Student: The target is NEQ150, a DNA-binding protein from Nanoarchaeum equitans, or possibly one domain of it.

Its sequence is: MDLEEIRKKKLEELKKEEAKRKLLEQLESNVMQYLTSEAKQRLYNIKMAHPEKYELALQILYRVIQQTPTIIDDTTLKKLLAKLFQKREPKIRFIRK

The starting design, a 63-residue minibinder, is: MGYEEVLRMIESEPYLSEFSKEVVIFALEVMEELYKSGNINRRRLAEAFEELIIQVEREAAAQ

The two are predicted to dock like this:
Amino acid sequence: MDLEEIRKKKLEELKKEEAKRKLLEQLESNVMQYLTSEAKQRLYNIKMAHPEKYELALQILYRVIQQTPTIIDDTTLKKLLAKLFQKREPKIRFIRK
Amino acid sequence: MGYEEVLRMIESEPYLSEFSKEVVIFALEVMEELYKSGNINRRRLAEAFEELIIQVEREAAAQ
């Protein structure tokens, strides 16, 4: 691989990263409109402590809000996040309740 | 269309990655919780489930 191909691949990677950043900003803007003040604070705390979990939560909430636009309060968000971030075991593949 | 039927349809989708299925399944759980908490009614829940399935099928076709 010559130097020009390496440079081109690096430029493509930078464009993908910027596109992802812009997408996350759009998701964030849409989701925050449907959260109460306490729910926003909860997501902000997660963003600061666990950015990967924050990104996942935004994607999930965005899909929910797209299908059923409704205000999500802190109590509801807390329950959802607890289910979402429990210990990353296969949830229902082996045992169902 | 009920929660269990929708869950089976998402889990059986052959063209979605496990990550994509996990995201959609969590969205399904969120919609069910919104219904239980009284934030949406039964008719809105049923419509949301149908729209979610349509979107899942569209994403699967794009694989």

What is the site on the target like?

Tutor: It is mostly helical. Hydrophobic Leu56, Ile60, Val64, Leu80 and Leu84 lie among positively charged Arg63, Lys79, Lys83 and Lys87, and Gln67 leads into a loop containing Thr68, Pro69 and Thr70. All structures and binding effects we discuss are computed, not measured.

Student: What does V24W do, in the binder's second helix?

Tutor: The starting design has no reliable placement on the target, so Val24 has no contacts to describe. The variant ranks better and becomes the baseline. Trp24 lies against the target's Arg63, and its broad ring may help settle the binder, since aromatic faces pair well with arginine.

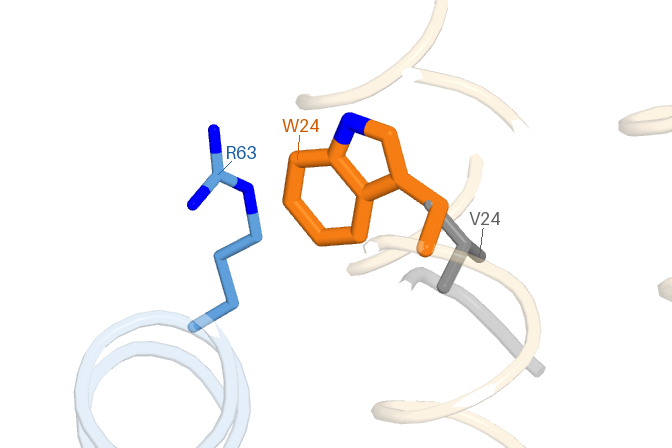
V24W is shown beside the target's Arg63, with the old side chain gray, the new one orange and the target blue. Each close-up shows one of several predicted models, with close polar atoms joined by dashes; only those that persist from model to model count as bonds in the text.

Student: What about E33D + A48G?

Tutor: Glu33, in helix 2, rests on the target's Leu80, and Ala48, in helix 3, on its Gln67 and Thr68. Predicted affinity is about the same, so the baseline stays. Asp33 forms a salt bridge with the target's Lys83, while Gly48 only grazes the alanine's partners. Contacts appear at the target's Arg96 and are lost around its Ile60 and Arg63, so gains and losses may cancel.

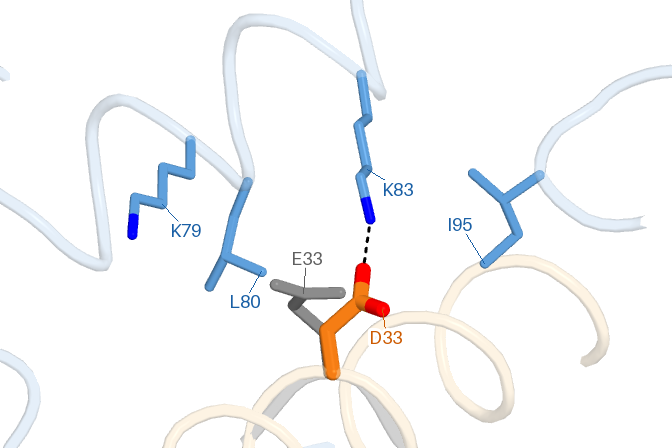
E33D is shown with the target's Lys79, Leu80, Lys83 and Ile95.

Student: And V30Y?

Tutor: Val30, in helix 2, sits against the target's Val64, Leu80 and Leu84. By the model, this variant is less likely to bind. It has no dependable pose, perhaps because a large ring with a polar tip fits this hydrophobic patch poorly.

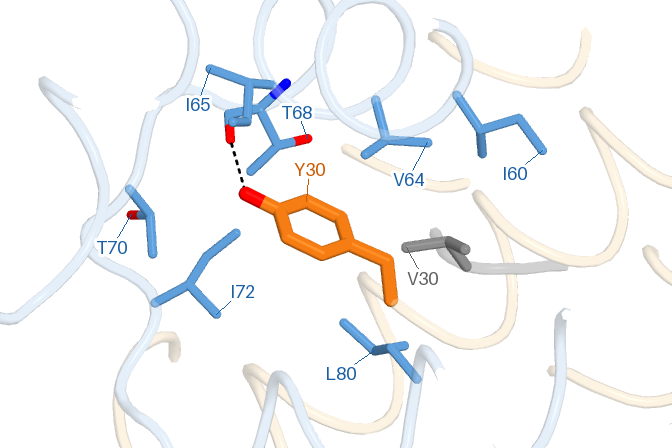
V30Y is shown among target residues including Ile60, Val64 and Leu80.

Student: How does V23R + A27L fare?

Tutor: Both are in helix 2. Val23 touches the target's Gln59, Ile60 and Arg63, and Ala27 just reaches its Ile60, Arg63 and Val64. The variant ranks far worse, and its placement is uncertain. The new arginine might repel Arg63, or the leucine might crowd the interface, but the pair cannot separate these effects.

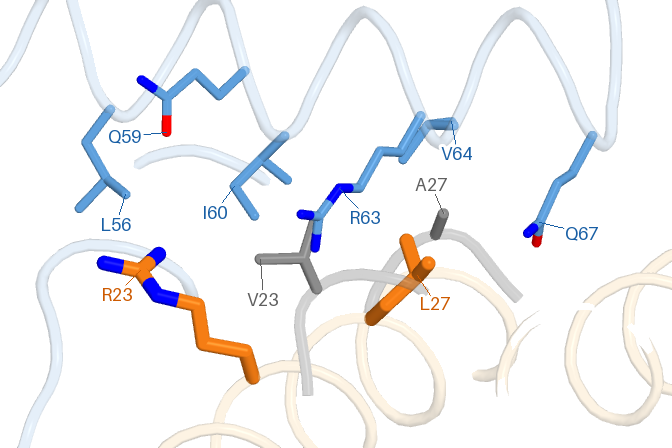
V23R + A27L is shown with target residues including Gln59, Ile60, Arg63 and Val64.

Student: What happens with W24Q?

Tutor: This replaces the ring lying against the target's Arg63. The predicted effect is negative, and no clear pose emerges. Glutamine apparently fails to make up for the lost packing, and Trp24 stays.

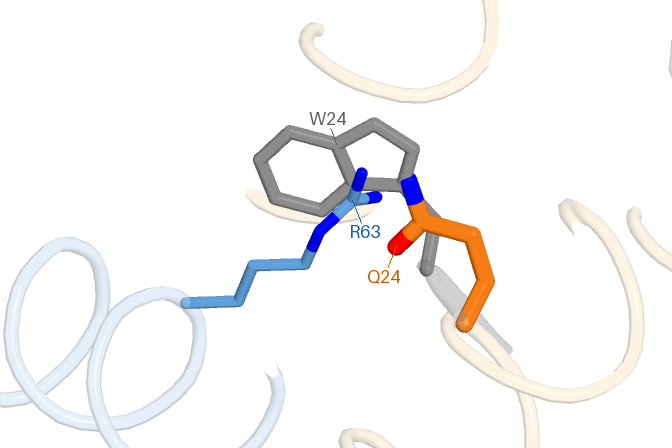
W24Q is shown next to the target's Arg63.

Student: What about M31R?

Tutor: Met31, in helix 2, contacts the target's Val64 and Gln67. The variant is expected to be a much weaker binder and cannot be placed with confidence. A charge is probably costly against hydrophobic Val64, especially on an already positive surface.

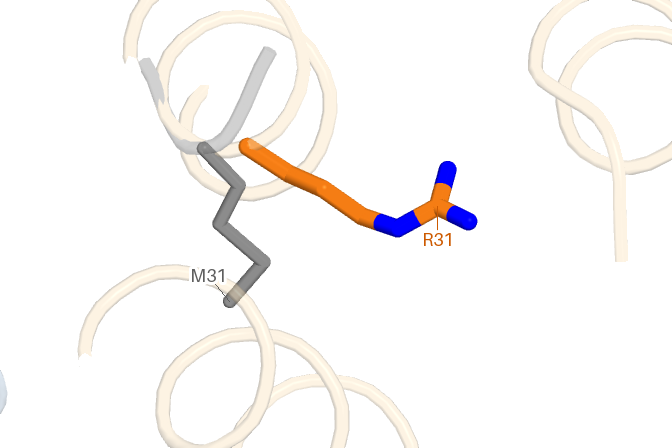
M31R is shown with the old binder laid onto the new pose, and no target residue near enough to draw.

Student: And W24N + N39S?

Tutor: Trp24 leans on the target's Arg63, while Asn39, in a binder loop, brushes the target's Thr70, Ile71 and Thr76. The ranking hardly moves, and the baseline is kept. Asn24 hydrogen-bonds to Arg63, Ser39 has no lasting contact, and the binder shifts, gaining contacts with the target's Arg96 while losing others. These new interactions may compensate for the missing ring in a way glutamine does not.

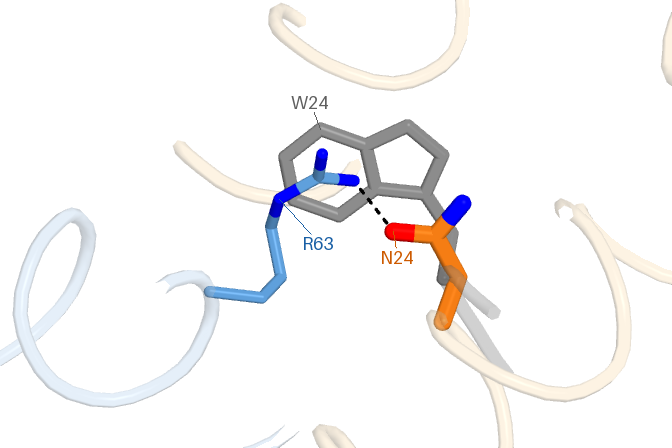
W24N is shown beside the target's Arg63.

Student: What does E22S do?

Tutor: Glu22, in helix 2, has no consistent target partner in this baseline. The predicted effect is neutral, so the mutation is not kept. Ser22 has no partner either, which may explain the result, although some packing appears elsewhere.

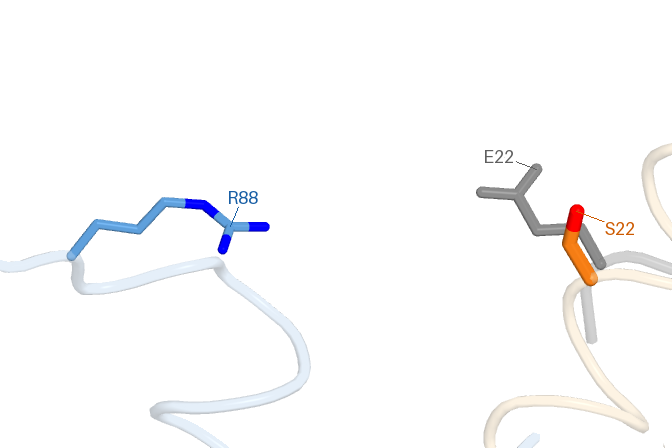
E22S is shown with the target's Arg88.

Student: How about V23Y?

Tutor: Val23 rests on the target's Gln59, Ile60 and Arg63. Predicted affinity is lower. Tyr23 still meets Ile60 and Arg63 and adds a hydrogen bond to the latter, but the binder's Glu59 loses its salt bridge to Arg63, and its Met31 leaves the target's Gln67. The bulky ring may disturb more than it adds, despite new contacts near the target's C-terminus.

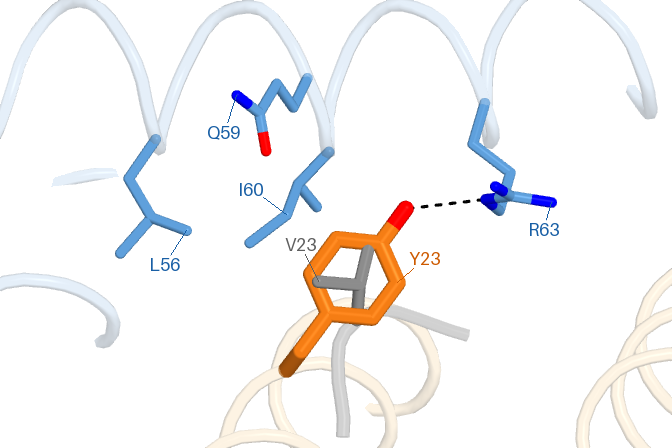
V23Y is shown with the target's Leu56, Gln59, Ile60 and Arg63.

Student: And V23I + N39S?

Tutor: Val23 has those same partners, and Asn39 skims the target's Thr70, Ile71 and Thr76. This variant ranks far better, and both mutations join the baseline. Ile23 keeps the valine's partners, and Ser39 only grazes Thr70. The binder's Phe26 gains packing on the target's Leu80 and Lys83, and its Glu29 forms a salt bridge with Lys83, though its Glu33 leaves Leu80. Isoleucine's extra carbon plausibly improves the fit without tyrosine's bulk, but neither mutation is tested alone.

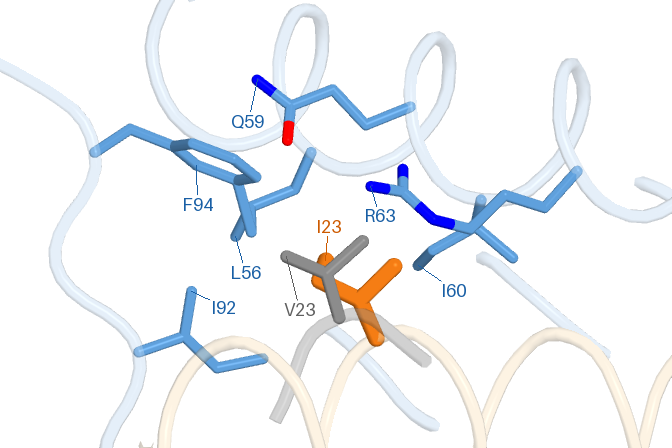
V23I is shown with target residues including Leu56, Gln59, Ile60 and Arg63.

Student: What happens with A27L + E33D?

Tutor: Ala27 lightly touches the target's Ile60, Arg63 and Val64. Glu33 now lies against its Thr76 and Lys79, forming a salt bridge with the lysine. The model makes this variant far less likely to bind and finds no reliable pose. Crowding by Leu27 is a reasonable suspect, since both pairs containing it fare badly, but the shorter Asp33 might also miss Lys79.

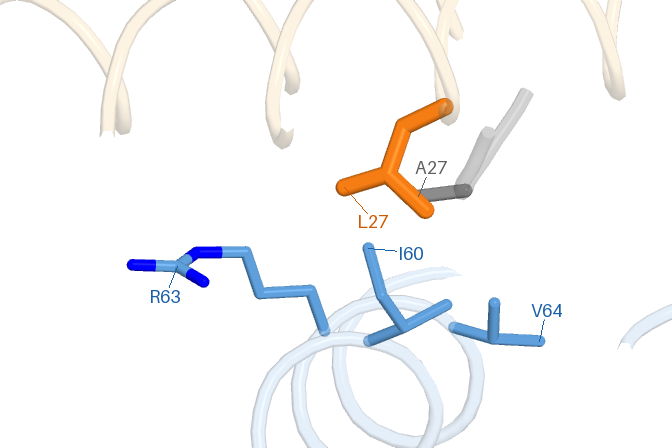
A27L is shown with the target's Ile60, Arg63 and Val64.

Student: What about E51R?

Tutor: Glu51, in helix 3, scarcely reaches the target's Gln67. Predicted affinity is higher, making this the baseline. Arg51 packs against Gln67, and the binder's Arg44 gains hydrogen bonds to the target's Thr68 and the backbone of Pro69, while the binder's Leu52 loses a backbone hydrogen bond to Gln67. The longer side chain may help seat helix 3 by the target's loop.

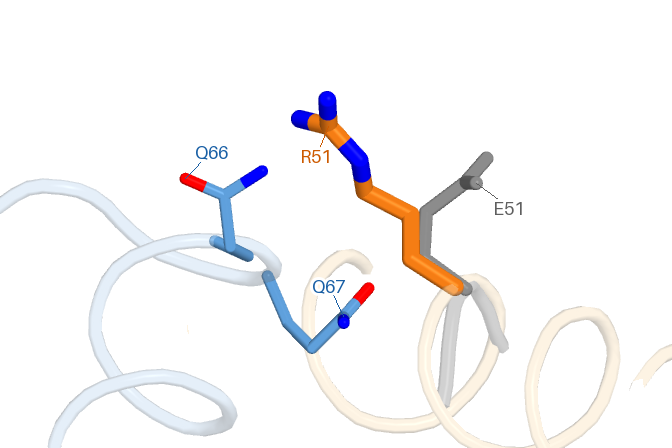
E51R is shown beside the target's Gln66 and Gln67.

Student: How does A27Q + R44Y fare?

Tutor: Ala27 still just reaches the target's Ile60, Arg63 and Val64, and Arg44, in helix 3, makes those hydrogen bonds to the loop. The predicted effect is strongly negative. Gln27 presses on Arg63 and Val64, Tyr44 only skims the loop, and the binder shifts, taking its Ile23 off Ile60 and Arg63. Crowding, lost hydrogen bonds or both could be responsible.

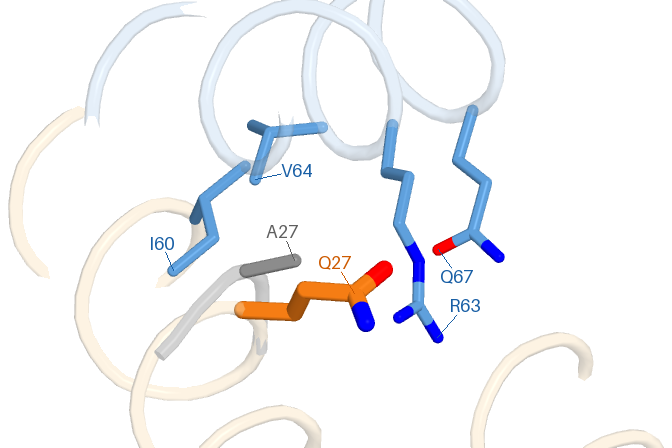
A27Q is shown with the target's Ile60, Arg63, Val64 and Gln67.

Student: And R51Y?

Tutor: Arg51 lies against the target's Gln67. The variant ranks about level, so arginine stays. Tyr51 packs there too, suggesting that covering Gln67 matters more than carrying a positive charge.

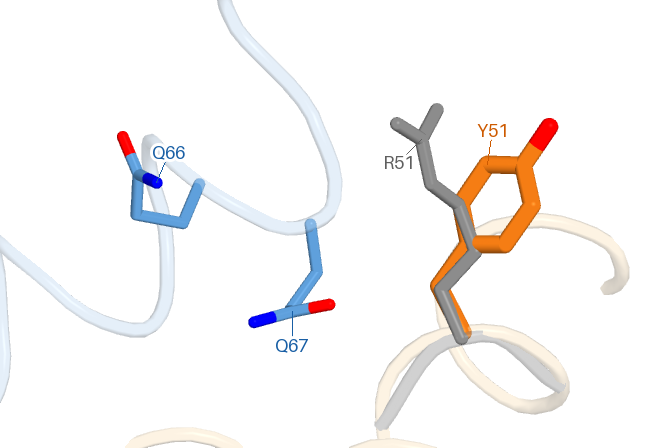
R51Y is shown with the target's Gln66 and Gln67.

Student: What does F19R + F26G do?

Tutor: In helix 2, Phe19 touches the target's Leu56, and Phe26 spans its Ile60, Leu80, Lys83, Leu84 and Lys87. Predicted affinity is essentially unchanged, and the baseline stands. Arg19 still meets Leu56, but Gly26 hardly reaches Ile60. The contacts do not explain why losing so much packing costs so little.

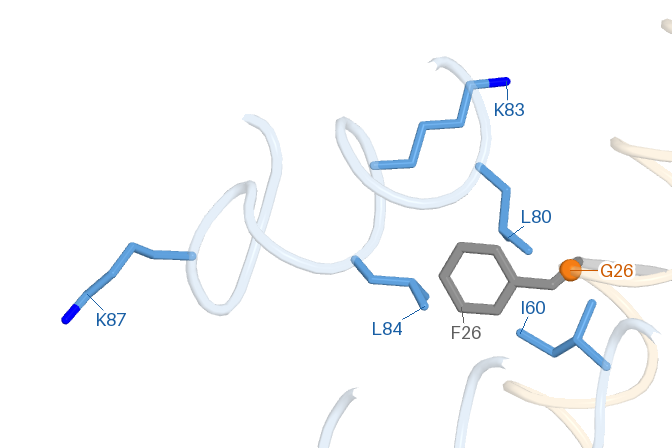
F26G is shown with the target's Ile60, Leu80, Lys83, Leu84 and Lys87.

Student: Which design ranks best overall?

Tutor: The one carrying V23I + W24 in place of valine + N39S + E51R, that is, V23I + V24W + N39S + E51R. It ranks far better than the start and has a confidently predicted interface.

Its sequence is: MGYEEVLRMIESEPYLSEFSKEIWIFALEVMEELYKSGSINRRRLAEAFERLIIQVEREAAAQ

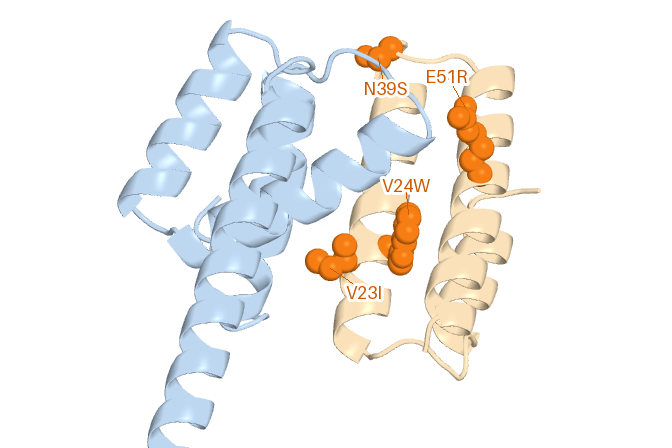
The whole final complex is shown with the target pale blue, the binder pale orange and side chains that differ from the start as orange spheres.

Student: So what does this target want from a binder?

Tutor: The predictions favor a hydrophobic face on helix 2, with Ile23, Val30 and Met31 covering the target's Ile60, Val64 and Leu80, and Trp24 against its Arg63. They appear to favor a small residue at binder position 27, though larger ones are only tested in pairs. Phe26 makes broad contact but is not shown to be essential.

Along the edge, the binder's Glu22, Glu29, Glu33 and Glu59 pair with the target's Lys87, Lys83, Lys79 and Arg63, respectively, although no variant isolates the value of those salt bridges. On helix 3, the favored arrangement has Arg44 hydrogen-bonding to the target's loop, and arginine or tyrosine at position 51 covering its Gln67.

The predictions argue against tyrosine at binder positions 23 and 30, glutamine at 24 and especially arginine at 31.